Changing a minibinder step by step against an Arctia plantaginis AD domain protein

The target was an AD domain-containing protein from Arctia plantaginis, or possibly one domain of it. Its binding site spread across several strands and the neighboring helices and loops. The binder was a largely helical minibinder of 67 residues. All structures and binding outcomes here were computed, not measured.

Target sequence: MNNNITQNTNYNLIKKDSELQLALIDKYVKIQIIKNCCHTGFVHSVDPVTHSIILLIPQGDTYKTTIIPGHAILDVTEEVLPADIKPPQRKQLEADSGEDLLKRKKKLIAWFKLNLLPVSEQDDAIIIGNVNLLPPYKSLDLCTDNPIVAMQIKKILERMPEDMVTV

Starting binder: MSSFLEKLKKLGSPRAKKLYFKFGLDLAEYVDGLDKGEVEVVDPKEIKKIKKRASEIEEYREIKKNN

Predicted complex (target, then binder):
Amino acid sequence: MNNNITQNTNYNLIKKDSELQLALIDKYVKIQIIKNCCHTGFVHSVDPVTHSIILLIPQGDTYKTTIIPGHAILDVTEEVLPADIKPPQRKQLEADSGEDLLKRKKKLIAWFKLNLLPVSEQDDAIIIGNVNLLPPYKSLDLCTDNPIVAMQIKKILERMPEDMVTV
Amino acid sequence: MSSFLEKLKKLGSPRAKKLYFKFGLDLAEYVDGLDKGEVEVVDPKEIKKIKKRASEIEEYREIKKNN
Repeated sequence: MNNNITQNTNYNLIKKDSELQLALIDKYVKIQIIKNCCHTGFVHSVDPVTHSIILLIPQGDTYKTTIIPGHAILDVTEEVLPADIKPPQRKQLEADSGEDLLKRKKKLIAWFKLNLLPVSEQDDAIIIGNVNLLPPYKSLDLCTDNPIVAMQIKKILERMPEDMVTV
Repeated sequence: MSSFLEKLKKLGSPRAKKLYFKFGLDLAEYVDGLDKGEVEVVDPKEIKKIKKRASEIEEYREIKKNN
């Protein structure tokens, strides 16, 4: 019974687990900072290296972007979203393409197989040889330490017909 | 090999790599807002590191675009 999130959300635990960091994205959180300060807003991005957070703080009908360095963060607690505060629509609209992402993943796997590439899946990643293609599976989402291989796979990816539909 | 690629390679999981890449892209988007007062950094000493981090991913993107 060690997983009582409501009592003590320890950022030290989140810093060690990239799944927890990814799960924070789009959450409405209170971030406790050194010097008895706090900020409340929507997590836009989390850095797995420095553990810094980009926070979108609601200010009326718009959002103030605040970058909080990881060394200043004491704790992160998920808050209940008040009814009069709306999540950032631009990011939520793209995140609401979850079914489109799954469709795009299946389409790309079929495409890479048609190009005789060794393709497999691991969680939400497409594995092509030693290259990882992460959601949303665009050319900038190719993760490899070999730029030549990345360029070759990028060219194949860009040749996929954009109106190609997998039924 | 660029500093971005070295750090990316050291991240062991695809999720960590995704987070790292996304954070860099988001920094690059917001870095112009720092000079306009539209983006706040809690610790001003970090502004130089943030700008460097943003330029490293932009450099990587330009290499991929030209190749």

At the start, the binder's second helix lay across target residues H44 to I54, while the following loop paired its backbone with target T65 and I67. Each step was compared with the parent, meaning the best design up to that point. Changed positions always belong to the binder.

Step 1 made P14->L and L27->Y in the second helix, where P14 had rested against target A125 and L27 against target I54. Predicted binding was greatly reduced. The variant could not be placed reliably on the target. Tyrosine may have been too bulky, or the proline may have helped shape the start of the helix.

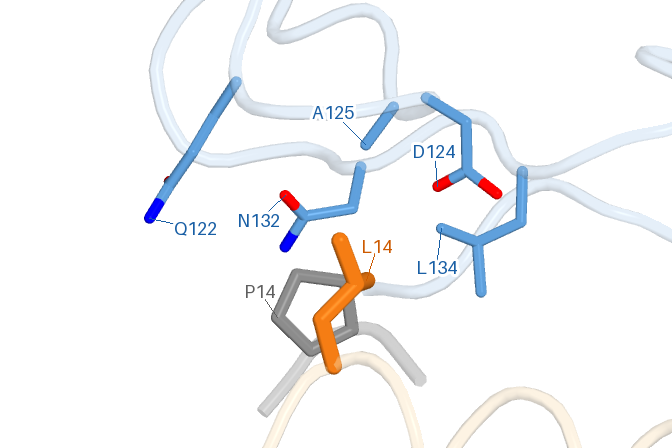
P14->L near target A125 and N132, with the variant laid onto the earlier design's pose, the old side chain gray, the new one orange and target residues blue. Each close-up shows one of several predicted models, with close polar atoms joined by dashes; the text follows the consensus of the predictions, so the two can differ.

Step 2 combined Y30->F in the second helix with E40->D in the loop. Y30 had touched target H44, I54 and T65 and hydrogen bonded to H44, while E40 had paired with the target backbone and touched T66. Predicted binding improved, and this variant became the parent. F30 kept the ring contacts without the hydrogen bond, suggesting that the hydroxyl was dispensable. D40 kept the pairing and added a salt bridge to target K64. Either change could have supplied the gain.

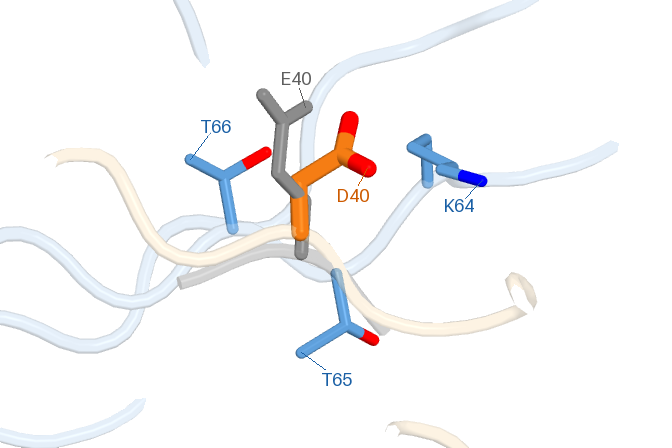
E40->D beside target K64, T65 and T66.

Step 3 tried K18->A and D26->H in the second helix. K18 had contacted target L134, C143 and the backbone of P135, and D26 had touched target H44 and hydrogen bonded to S45. Predicted binding was essentially unchanged, so the parent stayed. A18 still reached L134, and H26 reproduced the aspartate's contacts. Neither original charge appeared essential.

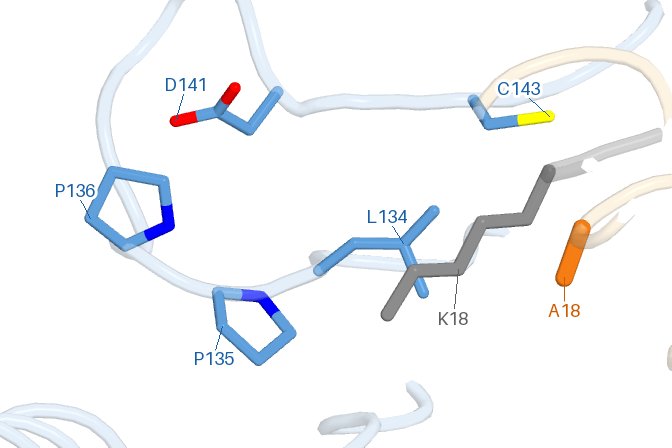
K18->A near target L134, P135 and C143.

Step 4 introduced R15->K and F23->L in the same helix. R15 had lain against target E19, L22 and L134 and formed a salt bridge with D124. F23 had covered target S45, V46, D47, S52 and I54. The pair greatly reduced predicted binding. K15 bridged to E19 instead, while L23 lost S45 and S52, perhaps because leucine covered that surface less fully than a flat ring.

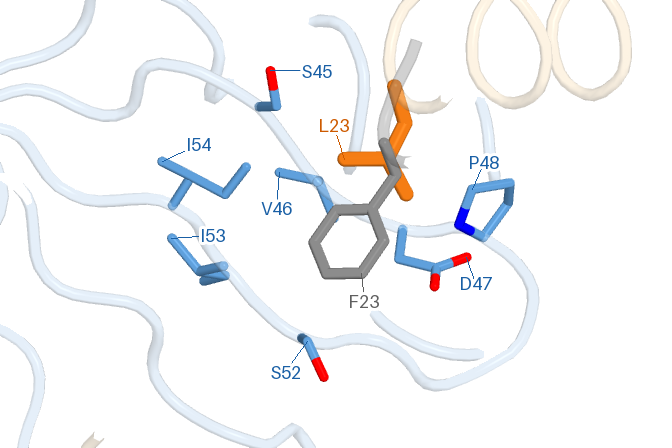
F23->L among target S45, V46, D47, S52 and I54.

Step 5 paired Y20->R in the second helix with Y60->F in the third. Y20 had leaned on target P48 and V49, whereas Y60 had only grazed target T144. Predicted binding was reduced. R20 added a salt bridge to target D47 and F60 met target P147, but L27 lost its contact with target I54. The cause was unclear, and a new charge pair was no guarantee of a gain.

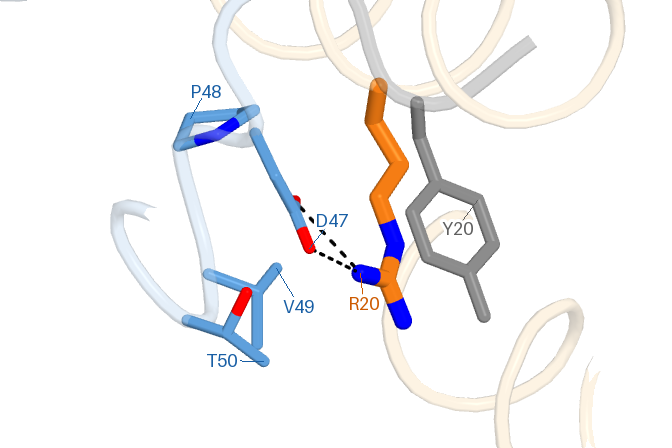
Y20->R beside target D47, P48 and V49.

In step 6, the changes were K17->A and L27->E, both in the second helix. K17 had brushed target D145, and L27 had sat against target I54. Predicted binding fell sharply, and no dependable arrangement of the complex emerged. Placing a negative charge against a nonpolar isoleucine was a plausible cause, although K17->A could have contributed.

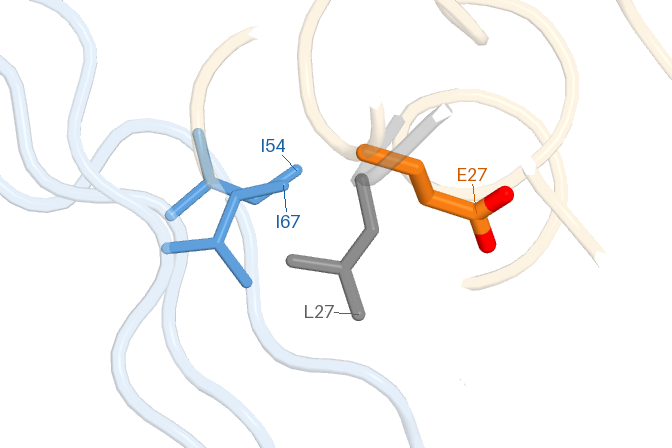
L27->E near target I54 and I67.

Step 7 made Y20->W and, at the binder's C terminus, N67->M. Y20 had contacted target P48 and V49, and N67 had lightly touched target P147 and M151. The result was reduced predicted binding. W20 kept the same partners and M67 settled against M151, so the contacts did not explain the loss.

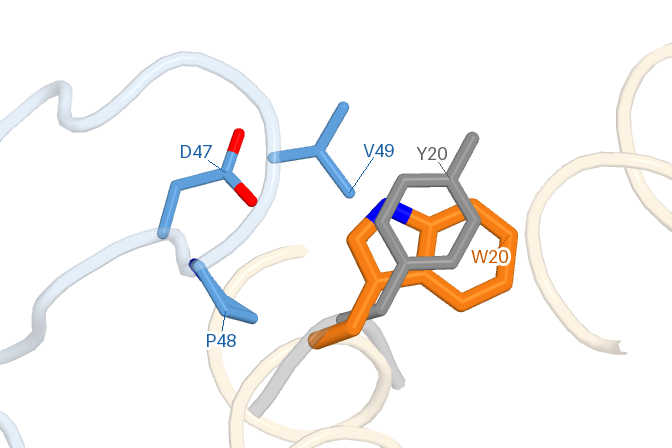
Y20->W beside target P48 and V49.

Step 8 combined R15->K with the loop change D43->S. R15 had bridged to target D124, and D43 had rested against target H71. Predicted binding was reduced. K15 again paired with target E19, while S43 left H71 and only skimmed target P69. The short, neutral serine may have been a poorer partner for the histidine.

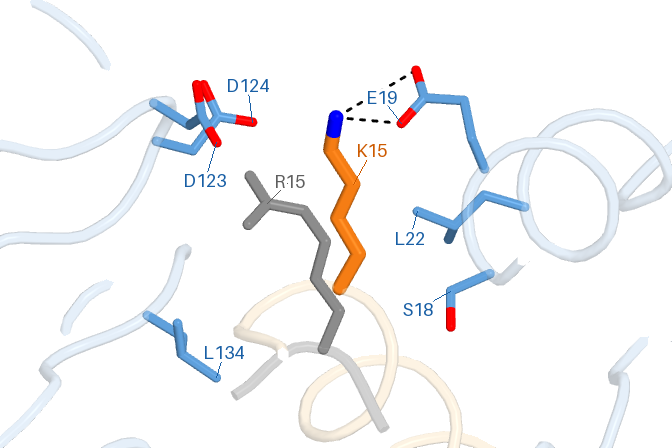
R15->K among target E19, L22, D124 and L134.

Step 9 tried A16->T and K22->H in the second helix. A16 had made faint contact with target S18 and P48. K22 had touched target I25 and hydrogen bonded to S45 and the H44 backbone, close to the positive target R90. Predicted binding held about level. T16 sat against P48, and H22 made only glancing contacts around target P135. Relief from charge repulsion may have offset the lost hydrogen bonds.

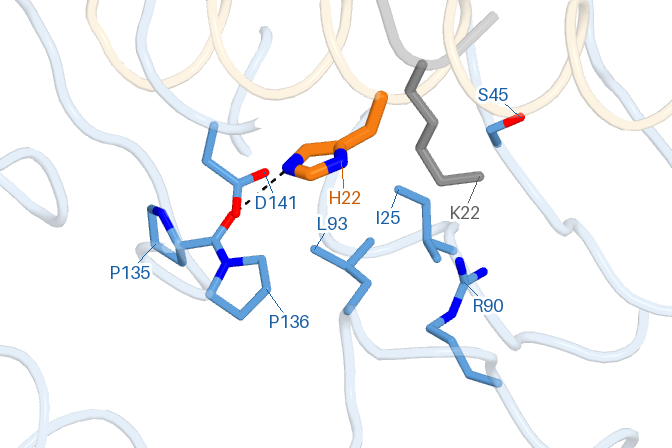
K22->H with target I25, S45, R90 and P135.

Step 10 made K18->Y and F23->T. K18 had reached target L134, P135 and C143, and F23 had covered the patch around target V46 and I54. Predicted binding was about unchanged. Y18 retained L134, while T23 touched target S45 and D47 and hydrogen bonded to the V46 backbone. That bond, unavailable to a leucine side chain, may have compensated for the missing ring, though Y18 might also have helped.

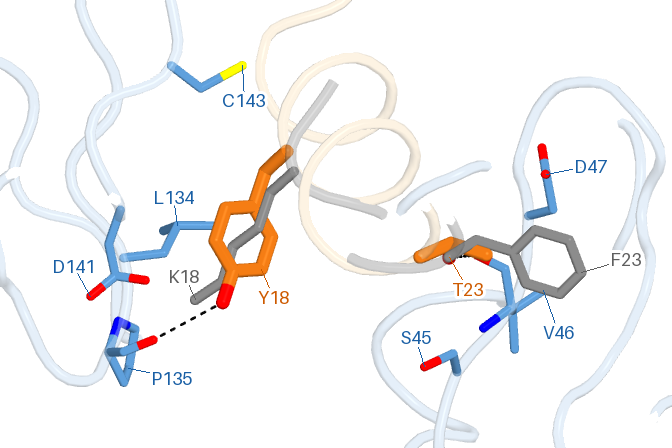
K18->Y and F23->T near target L134, S45, V46 and D47.

Step 11 paired A16->Y with E46->K in the third helix. A16 had just reached target S18 and P48, while E46 had touched target P69 and hydrogen bonded to H71. A large drop in predicted binding followed. Y16 met P48, and K46 stayed against P69 and H71 without the hydrogen bond. The charge reversal may have suited H71 poorly, or tyrosine may have crowded a position that had accommodated threonine.

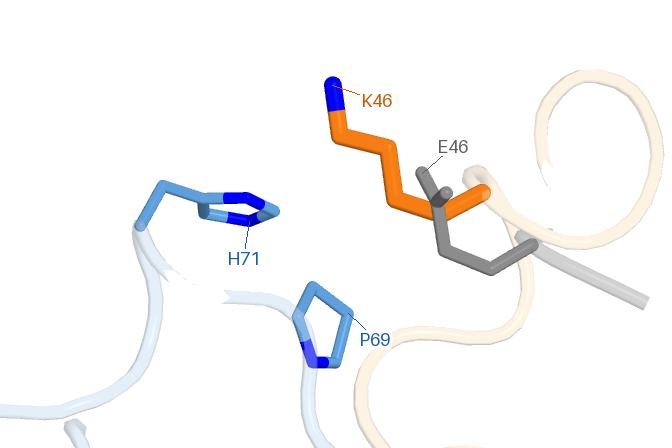
E46->K beside target P69 and H71.

Step 12 introduced F23->M and, in the third helix, R53->I. F23 had spanned the patch from target S45 to I54, and R53 had formed a salt bridge with target D47. Predicted binding was greatly reduced. M23 kept most of the ring's partners but lost S52, and I53 made no lasting contact. Losing the salt bridge and replacing a rigid ring with a flexible chain were both plausible costs.

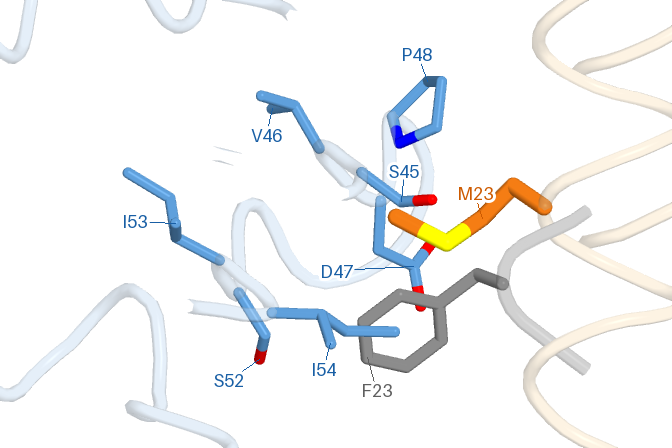
F23->M among target S45, V46, D47, S52 and I54.

Step 13 combined R15->K with K22->I. R15 had paired with target D124, and K22 had hydrogen bonded to target H44 and S45. This left predicted binding about where it was. K15 bridged to target E19, and I22 only brushed S45. Lysine therefore seemed tolerable at position 15, pointing toward F23->L and D43->S as the likelier causes in steps 4 and 8, unless I22 was masking a cost.

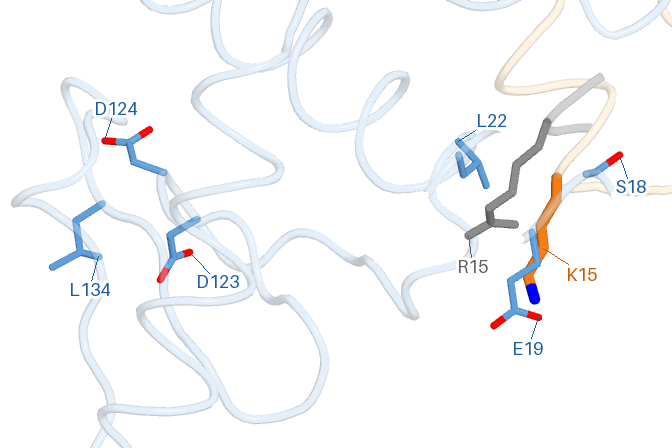
R15->K near target E19, L22 and D124.

Step 14 made L19->F and F23->S, one helical turn apart. L19 had nestled among target S18, Q21, L22 and P48, and F23 had covered the adjacent patch around target V46. Predicted binding was greatly reduced. F19 additionally reached target I25 and V46, S23 kept only slight contacts, and the binder shifted on the target. Enlarging one side chain while shrinking its neighbor probably disturbed how the helix sat.

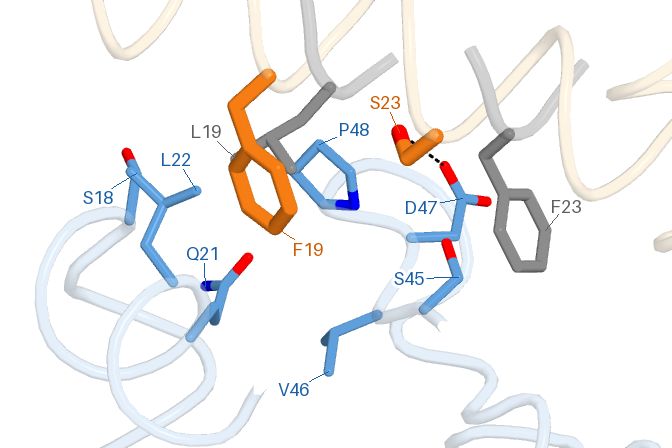
L19->F and F23->S with target S18, Q21, L22, V46 and P48.

Step 15 tried D40->E in the loop and K64->I in the third helix. D40 had paired with the target backbone and bridged to target K64, while the binder's own K64 had scarcely touched target A150. Predicted binding improved greatly, making this variant the new parent. E40 kept the backbone pairing but lost the salt bridge. I64 fitted against target L140 and P147, and its backbone hydrogen bonded to target K154. The binder's L5 and L8 also gained contacts nearby. Since E40 merely restored the starting residue, the new nonpolar packing was the likelier explanation, although I64 was not tested alone.

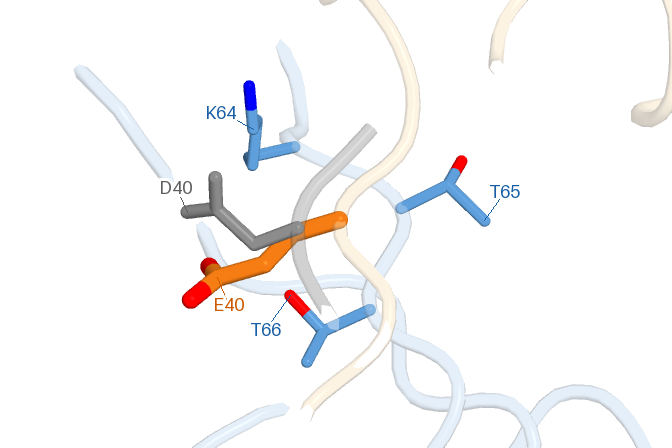
D40->E beside target K64, T65 and T66.

Step 16 paired F23->S with I50->W in the third helix. F23 had covered target S45 to D47 and S52 to I54, and I50 had touched target I67. Relative to the new parent, predicted binding was greatly reduced. S23 retained only D47, and W50 found no partner beyond I67. Serine probably left the patch uncovered, without the backbone hydrogen bond that threonine had made, though the bulky tryptophan could also have interfered.

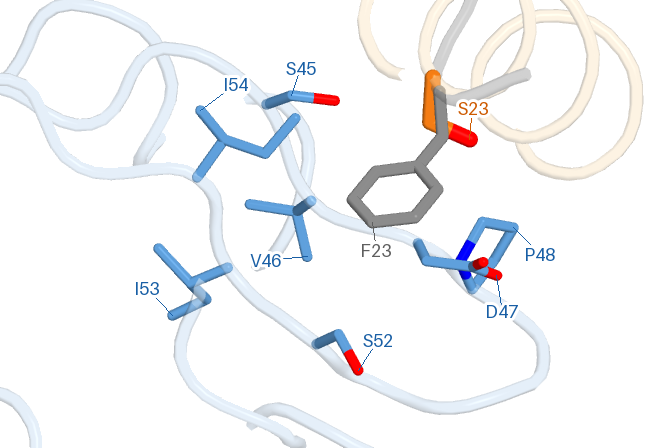
F23->S among target S45, V46, D47 and I54.

Step 17 made D26->Y and L27->I. D26 had touched target H44 and hydrogen bonded to S45, and L27 had rested on target I54. Predicted binding was essentially unchanged, and the parent was kept. Y26 lay against H44 and S45 and hydrogen bonded to target R90, while I27 contacted target I54 and I67. Unlike tyrosine or glutamate, isoleucine preserved leucine's size and nonpolar character, which probably explained why it was tolerated.

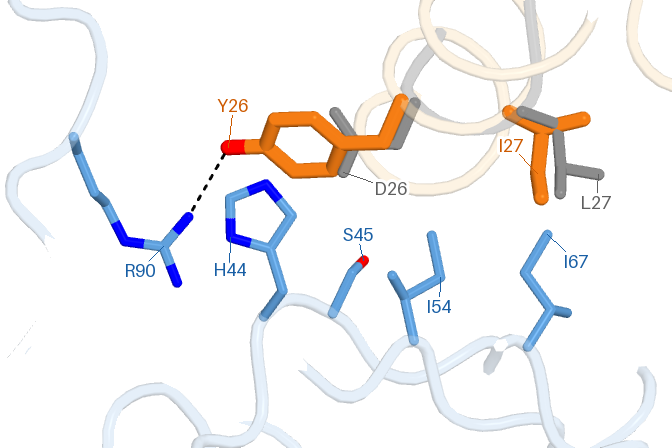
D26->Y and L27->I with target H44, S45, I54, I67 and R90.

The best design overall came from step 15. It differed from the start only by Y30->F and K64->I, and had greatly improved predicted binding with a confidently modelled interface.

Final binder: MSSFLEKLKKLGSPRAKKLYFKFGLDLAEFVDGLDKGEVEVVDPKEIKKIKKRASEIEEYREIIKNN

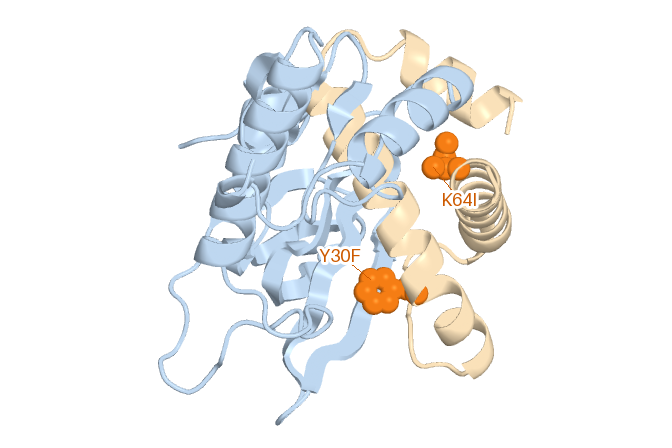
The whole final complex, with the target pale blue, the binder pale orange and the side chains that differ from the start as orange spheres.

Because changes always came in pairs, preferences at single positions remained inferences. The predictions favored a second helix presenting L19 toward target L22 and P48, tyrosine at 20 against target P48 and V49, and phenylalanine at 23 over the patch from target S45 to I54. Beside these, they favored leucine or isoleucine at 27 and a phenyl ring at 30 near target I54. The binder loop at 40 to 42 paired with the target strand through its backbone, with either acid accepted at 40. The favored design also kept D43 and E46 near target P69 and H71, R53 opposite target D47, and a nonpolar isoleucine at 64 against target L140 and P147.

Binder positions 15, 18, 22 and 26 appeared more forgiving. The predictions argued against leucine, methionine or serine at 23, where threonine was the only replacement tolerated, and against a bulky or charged residue at 27. They also suggested caution about replacing Y20, placing a large ring at 16, or removing the charges at 43, 46 and 53.